Researcher: A tryptophan near the end of the chain marks this largely helical site on a Tsi6 family immunity protein from Thalassolituus. The target sequence is: MSDYNEKYDLLVSSAVAALEELKKFENQGSSYPWVESIKNQIEFIKTHAENRKNPVKELGNGKTFNYGIVSSRNLTSPDEEVLKDKLDDVTENLQNVWDD

The starting antibody Fv is: VH: QVQLQQPGAELVKPGASVKLSCKASGYPINYRPINWVKQRPGQGLEWIGNIYPLSDSIHYNEKFKNKATLTVDTSSSTAYMQLSSLTSDDSAVYYCANYNHFKAYWGQGTLVTVSA VL: DIVMTQAAPSVPVTPGESVSISCRSSKSAVRRNGQIRLYWFLQRPGQSPQLLIYRASHRASGVPDRFSGSGSGTAFTLRISRVEAEDVGVYYCLQSAETPYTFGAGTKLELK

Here is the predicted structure of the unmutated complex.
Amino acid sequence: MSDYNEKYDLLVSSAVAALEELKKFENQGSSYPWVESIKNQIEFIKTHAENRKNPVKELGNGKTFNYGIVSSRNLTSPDEEVLKDKLDDVTENLQNVWDD
Amino acid sequence: QVQLQQPGAELVKPGASVKLSCKASGYPINYRPINWVKQRPGQGLEWIGNIYPLSDSIHYNEKFKNKATLTVDTSSSTAYMQLSSLTSDDSAVYYCANYNHFKAYWGQGTLVTVSA
Amino acid sequence: DIVMTQAAPSVPVTPGESVSISCRSSKSAVRRNGQIRLYWFLQRPGQSPQLLIYRASHRASGVPDRFSGSGSGTAFTLRISRVEAEDVGVYYCLQSAETPYTFGAGTKLELK
């Protein structure tokens, strides 16, 4: 029971941290489509994790998140490494809830 | 249930390359990093590197960056490690593993023997 | 690189004794998100490593409660109470706080 809640708390925490870092890419009044794509995926993960629902299962059969690929294609400078690191934390915590 | 399946042994010649496989079942490989670990006979464990399929992120121990190449084929749920320019120092058991701060799964290991 | 030091290469033990195995890291084993990334593994002869302890102090599923982990920062201890014959093997600590991930050299638990 405590491991169950901790897995989701860690996932929520990492999703929040990633979303806060994403705000730096929105300071120009509007977001690029790739920023919005990552944001929508992380918000989806956060919302389901807050409800203790596995976001991978909630996404549906045959669908996968792609925020990792999107970030790899668009985050190429050293200054952008912080966001990449935050997204990697989300991925690590996302795998924790799959076995439930 | 999560399983990582590896072939038991590979016999190879010095100077050749070998591509070791690690087939995952019981979970979508997309969401799990795969780590590779070397163990020479009678020796300890040594981390080679890992691959995150979701982001195409690959991290190598500097000692192995010119020896090992990590890939993953998500359609077959299989991670691979290619070892190049083999020498007797590369004779070892090679494990694939997935571990995080809650669980760990290890393959049974592939014994690579480099022999003339 | 974080160096993981297990000072004792082997520890002889009589069944029923309690033992402690030490692991020290050259830097903190805590990731920047605050998570402690310290594992203990047991490798029995001829087998793959198996997880005993994660996050320095949490027992993995199916691990007997005679195994416990403690420590923080850079100093960690695995305690085995009432050692049994099946506990023989090599115990490794692993940090995954930063790449490259690193193992201690191992501590072999041997029956006297």

How should I read the results?

Modeller: Structures and binding effects alike are computed, so experiments might disagree. Numbering is sequential along each chain. Binder residues carry VH or VL, and all others are the target's. Each variant is compared with the reference, the best design so far.

Researcher: What does VL Arg37Gln do? The arginine forms a salt bridge with Glu92.

Modeller: It gives a predicted loss. Glutamine finds no lasting partner, so the positive charge probably matters.

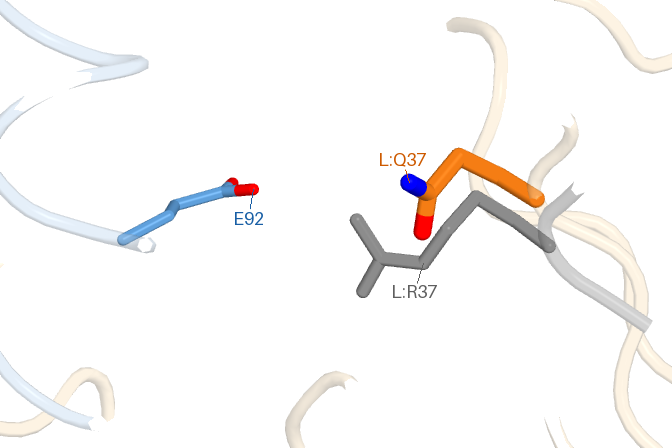
VL Arg37Gln beside Glu92, with the old side chain gray, the new one orange and target residues blue. The close-ups each come from a single predicted structure, whose polar contacts are dashed; the text follows the consensus of the predictions, so the two can differ.

Researcher: VH Tyr31 packs against Val56, Phe65 and Leu94 and hydrogen-bonds to the Phe65 backbone. What about VH Tyr31Arg?

Modeller: That is predicted to destabilize the complex greatly. No reliable binding arrangement emerges, perhaps because a flexible, charged side chain suits this hydrophobic patch poorly.

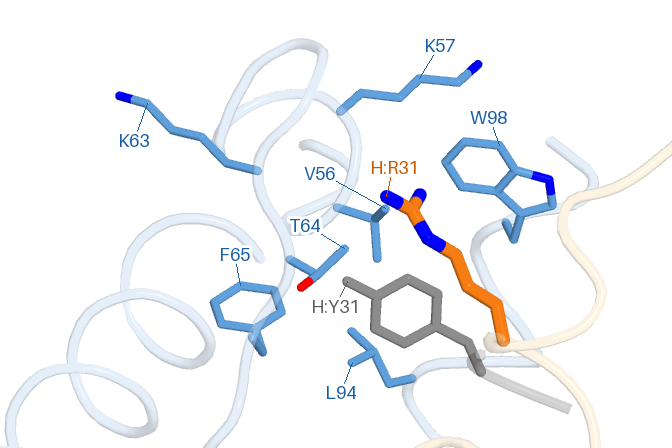
VH Tyr31Arg, overlaid on the earlier pose, near Val56, Phe65 and Leu94.

Researcher: And VH Tyr31Phe with VH Tyr105Glu? The latter tyrosine only grazes Asp99.

Modeller: The pair brings a predicted loss. Phenylalanine packs against Leu94 and Trp98 but lacks the hydrogen bond, the glutamate makes no stable contact, and three salt bridges disappear elsewhere. The missing hydroxyl may contribute, though either mutation could be responsible.

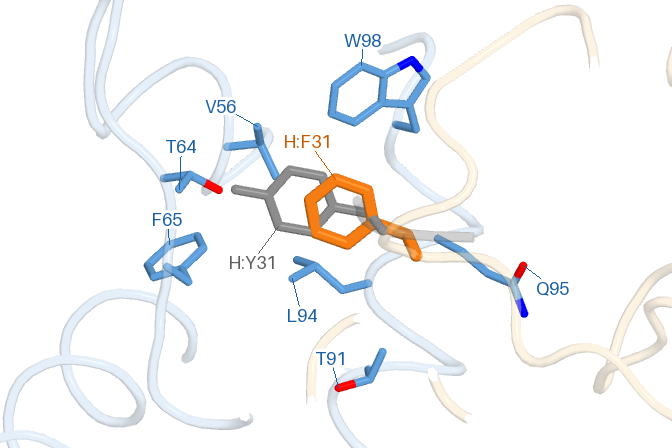
VH Tyr31Phe near Phe65, Leu94 and Trp98.

Researcher: VH Pro53 has no consistent target contact. How does VH Pro53Val fare?

Modeller: It yields a predicted gain and becomes the reference. Valine merely brushes Ile69, but VH Tyr52 now packs against Thr91, VH Leu54 reaches Phe65, and VH Asp56 hydrogen-bonds to Ser72. Removing proline's backbone constraint may let CDR-H2 settle better.

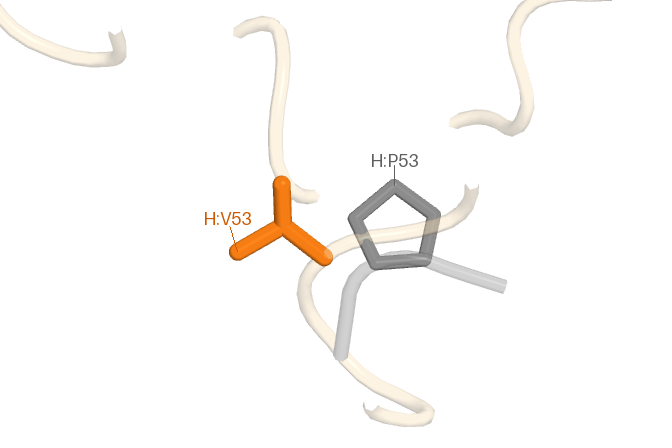
VH Pro53Val, with no target residue close enough to draw.

Researcher: VH Asp56 also lies against Ile69. What happens with VH Asp56Gly?

Modeller: A large predicted loss follows. Glycine keeps neither contact, and VH Leu54 leaves Phe65, suggesting that the aspartate steadies the loop.

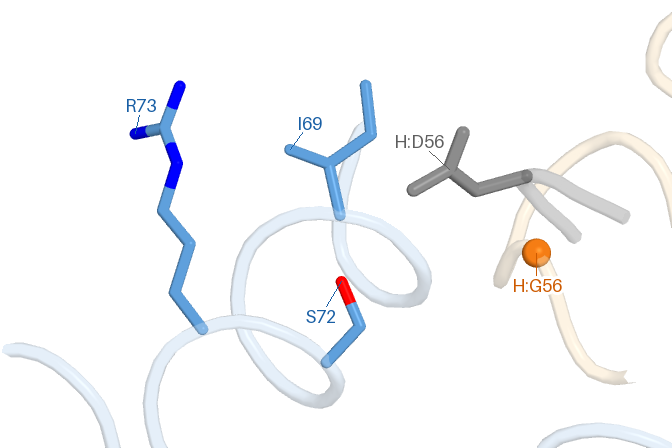
VH Asp56Gly near Ile69 and Ser72.

Researcher: Take VH Ser55Asp with VH His101Lys. The serine skims Gly68, Ser72 and Thr91; the histidine touches Leu10 and bonds through its backbone to Asn96.

Modeller: Together they are predicted to destabilize the complex strongly. The lysine pairs with Glu6 and the aspartate meets Ser72 and Thr91, but VH Asp56 loses its hold and VH Lys103 comes near the like-charged Lys7. Those costs may outweigh the new salt bridge.

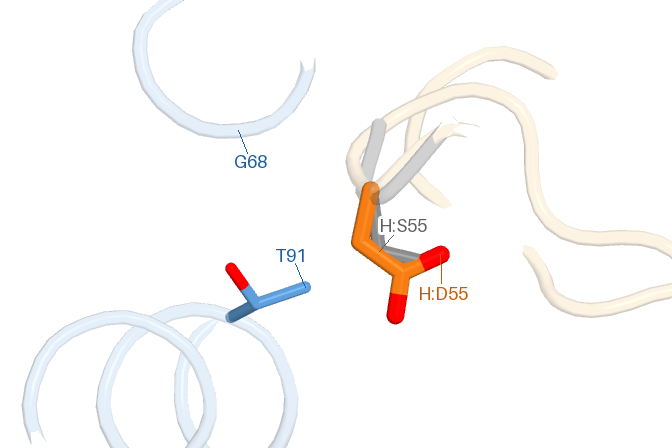
VH Ser55Asp near Gly68 and Thr91.

Researcher: VH Tyr52 rests on Thr91 and hydrogen-bonds to its backbone. What about VH Tyr52Leu?

Modeller: This is predicted to stabilize the complex and is carried forward. Leucine packs against Asp88 and Thr91, while VH Tyr31 gains Trp98 and VL Tyr101 bonds to Glu92. A smaller nonpolar side chain seems to seat better on this helix.

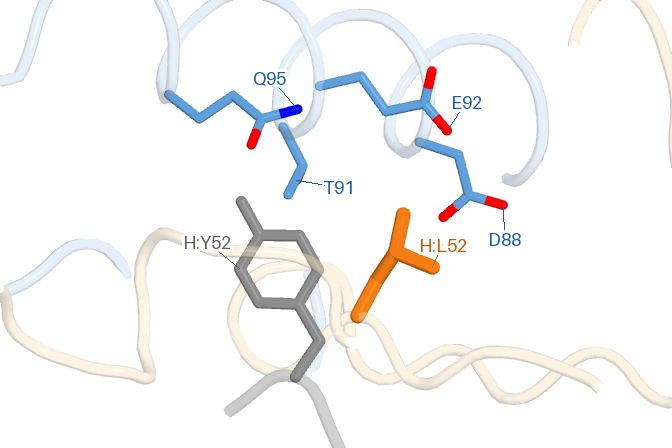
VH Tyr52Leu near Asp88, Thr91 and Glu92.

Researcher: How does VH Asp56Gly behave on this reference? Here the aspartate touches Gly68 and Ile69 and hydrogen-bonds to Ser72 and, through its backbone, Lys84.

Modeller: Again the predicted loss is large. Those contacts vanish and VH Leu52 comes off the helix, consistent with an anchoring role for the aspartate.

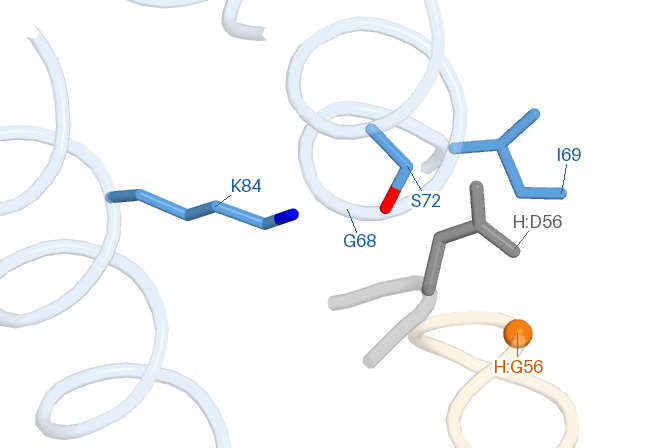
VH Asp56Gly near Gly68, Ile69, Ser72 and Lys84.

Researcher: What of VH Ser55Ala with VH Ser57Thr? Both serines hydrogen-bond to Asp88, and the first also bonds to Thr91 and Lys84.

Modeller: They produce a large predicted loss. Alanine only skims Gly68, Ile69 and Ser72, and threonine makes no lasting contact despite its hydroxyl. Losing the network around Asp88 is a likely cause, though the mutations cannot be separated.

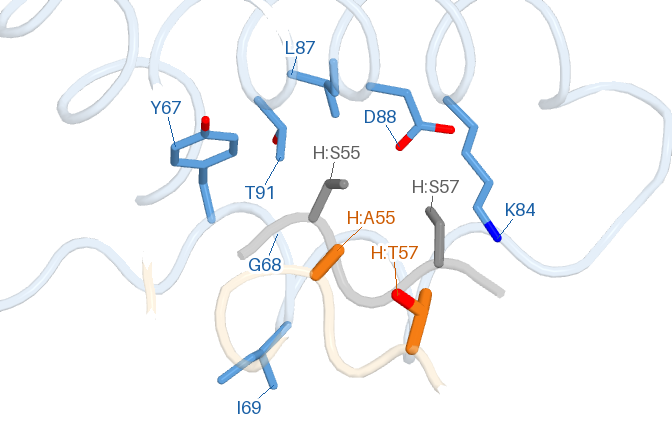
VH Ser55Ala and VH Ser57Thr near Lys84, Asp88 and Thr91.

Researcher: And VH Leu52Asp, where leucine covers Asp88 and Thr91?

Modeller: That is predicted to destabilize the complex severely. Aspartate trades the packing for a hydrogen bond to Gln95, and its charge is probably unwelcome near Asp88 and Glu92.

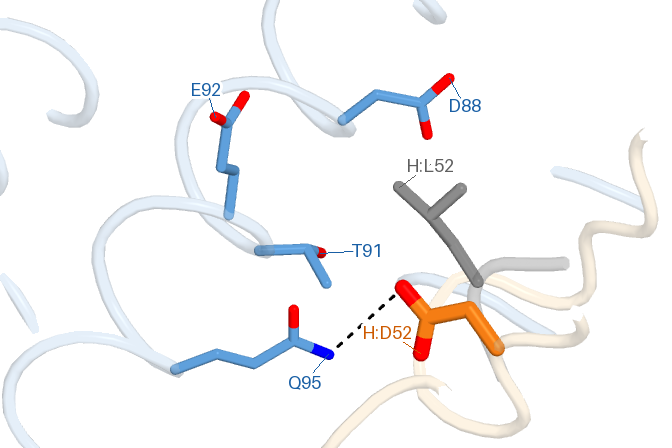
VH Leu52Asp near Asp88, Glu92 and Gln95.

Researcher: Consider VH Leu54Glu with VL Arg55His. The leucine packs against Phe65 and Tyr67, with a backbone bond to Gly68; the arginine pairs with Asp3 and Glu6.

Modeller: The result is a large predicted loss. The binder shifts, glutamate bonds to Gly68, Ile69 and Thr91, and histidine has no stable partner. New hydrogen bonds apparently cannot replace both the hydrophobic packing and the salt bridges.

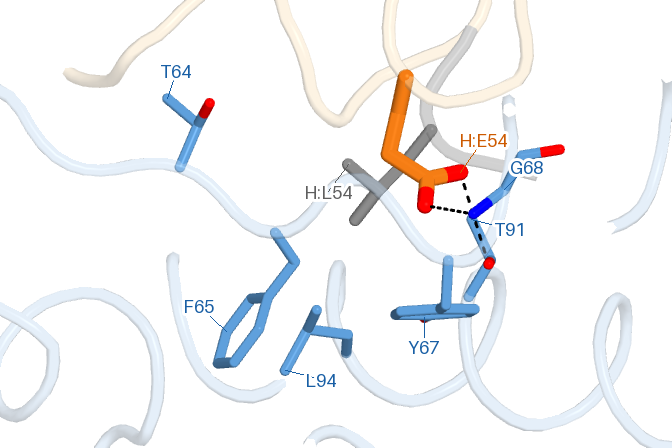
VH Leu54Glu near Phe65, Tyr67, Gly68 and Thr91.

Researcher: What about VH Asn30Lys with VH Asn100Arg? The first asparagine hardly reaches Thr64, and the second lies against Gln95 and Asn96.

Modeller: The pair gives a predicted gain and becomes the reference. Lysine packs against Thr64 and hydrogen-bonds to it. Arginine bonds to the Gln95 and Asn96 backbones and forms a salt bridge with Asp99. Positive charge plausibly suits this acidic helix end, but either mutation could supply the benefit.

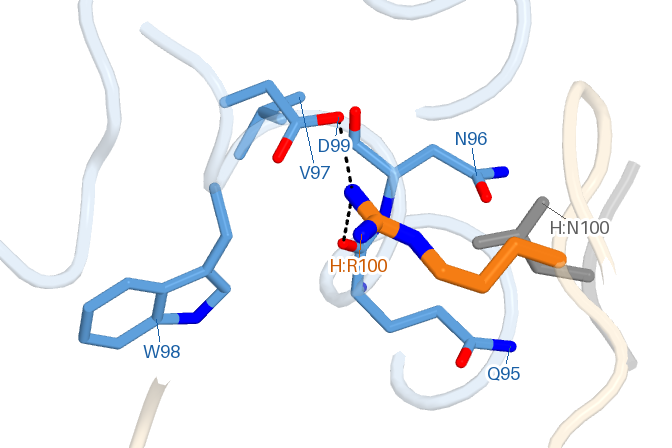
VH Asn100Arg near Gln95, Asn96 and Asp99.

Researcher: How about VH Arg100Tyr with VL Arg55Leu, replacing that arginine and the one paired with Asp3 and Glu6?

Modeller: They are predicted to destabilize the complex greatly, leaving no dependable pose. Removing charge partners from two acidic patches at once may explain it.

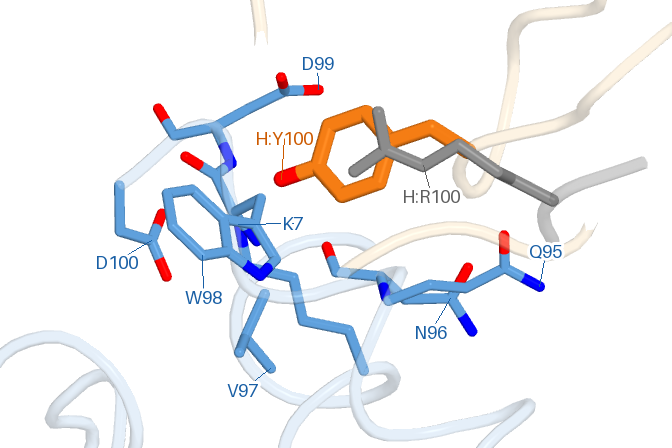
VH Arg100Tyr, overlaid on the earlier pose, near Gln95, Asn96 and Asp99.

Researcher: VH Tyr31 now touches Val56, Leu94 and Trp98 and hydrogen-bonds to Thr64. What does VH Tyr31Trp do?

Modeller: It causes a large predicted loss, with no trustworthy placement of the binder. Aromatic character alone seems insufficient; the pocket may need tyrosine's size and hydroxyl.

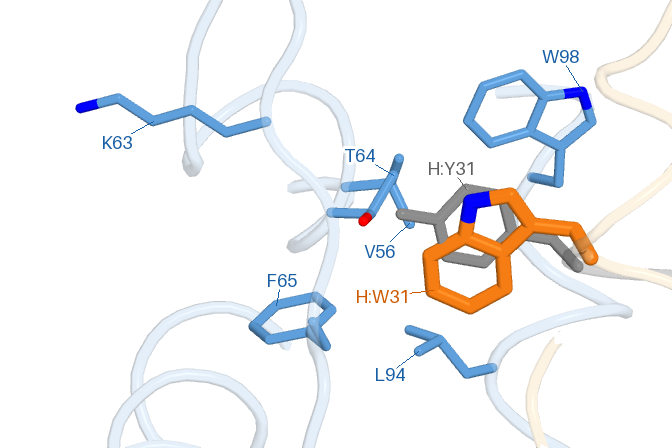
VH Tyr31Trp near Val56, Thr64, Leu94 and Trp98.

Researcher: And VH Lys30Val, at the other contact with Thr64?

Modeller: Here the predicted loss is large. Valine makes no lasting contact, and VH Tyr31 slips off Trp98. A short, branched, nonpolar side chain probably cannot reach or bond to Thr64.

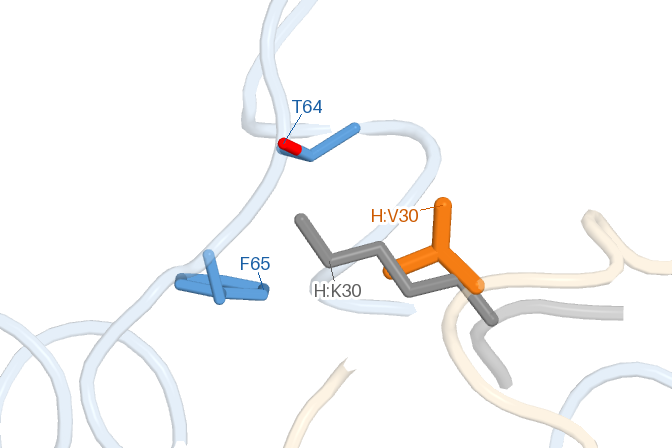
VH Lys30Val near Thr64 and Phe65.

Researcher: What about VH Ser55Asp alone? The serine bonds to Lys84, Asp88 and Thr91.

Modeller: It is predicted to destabilize the complex sharply. The binder shifts, and aspartate keeps a bond to Thr91 but moves toward Tyr67 and Gly68. Repulsion from Asp88 may displace it.

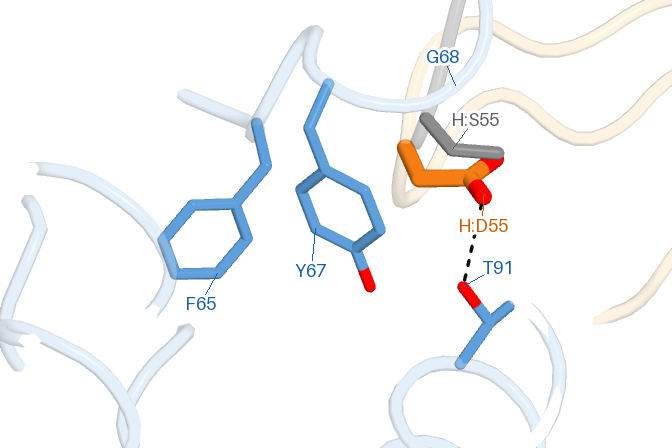
VH Ser55Asp near Tyr67, Gly68 and Thr91, with the old binder overlaid on the new pose.

Researcher: How do VH Pro33Met and VH Leu54Met fare? The proline rests on Gln95, and the leucine on Phe65 and Tyr67.

Modeller: They give a large predicted loss. VH Met33 bonds through its backbone to Gln95, and VH Met54 moves to Val56, Leu94 and Trp98, while VH Leu52 and VH Ser55 release Asp88. The added packing may come at the expense of CDR-H2's seating.

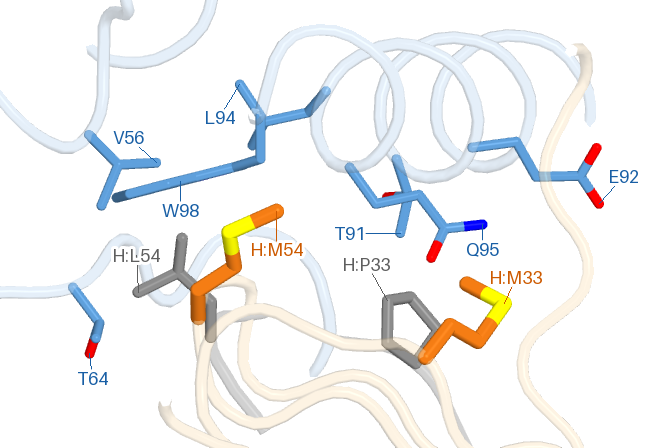
VH Leu54Met and VH Pro33Met near Leu94, Gln95 and Trp98, with the old binder overlaid on the new pose.

Researcher: Which design is best overall?

Modeller: The one carrying VH Pro53Val, Tyr52Leu, Asn30Lys and Asn100Arg shows a large predicted gain over the start, with a confidently modelled interface. Its sequence is: VH: QVQLQQPGAELVKPGASVKLSCKASGYPIKYRPINWVKQRPGQGLEWIGNILVLSDSIHYNEKFKNKATLTVDTSSSTAYMQLSSLTSDDSAVYYCANYRHFKAYWGQGTLVTVSA VL: DIVMTQAAPSVPVTPGESVSISCRSSKSAVRRNGQIRLYWFLQRPGQSPQLLIYRASHRASGVPDRFSGSGSGTAFTLRISRVEAEDVGVYYCLQSAETPYTFGAGTKLELK

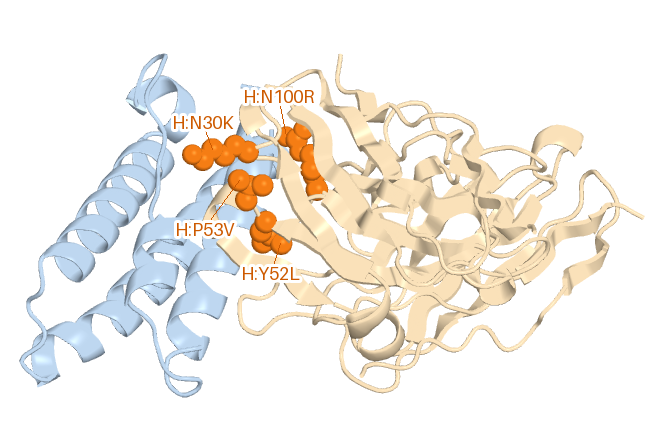
The final complex, with the target pale blue, the binder pale orange and the changed side chains as orange spheres.

Researcher: What does this target want from a binder?

Modeller: The predictions favor tyrosine at VH 31, against Val56, Leu94 and Trp98, with lysine at VH 30 reaching Thr64. In CDR-H2 they favor leucine at VH 52, valine at VH 53 and aspartate at VH 56, bonded to Ser72. The preferred design also keeps leucine at VH 54 against Phe65 and Tyr67, and serines at VH 55 and 57 bonded to Asp88.

The acidic patches appear to want arginines: VL 37 for Glu92 and, on evidence from paired mutations only, VH 100 for Asp99 and VL 55 for Asp3 and Glu6. The predictions disfavor aspartate at VH 52 or 55 near Asp88, glycine at VH 56, valine at VH 30, and arginine or tryptophan at VH 31.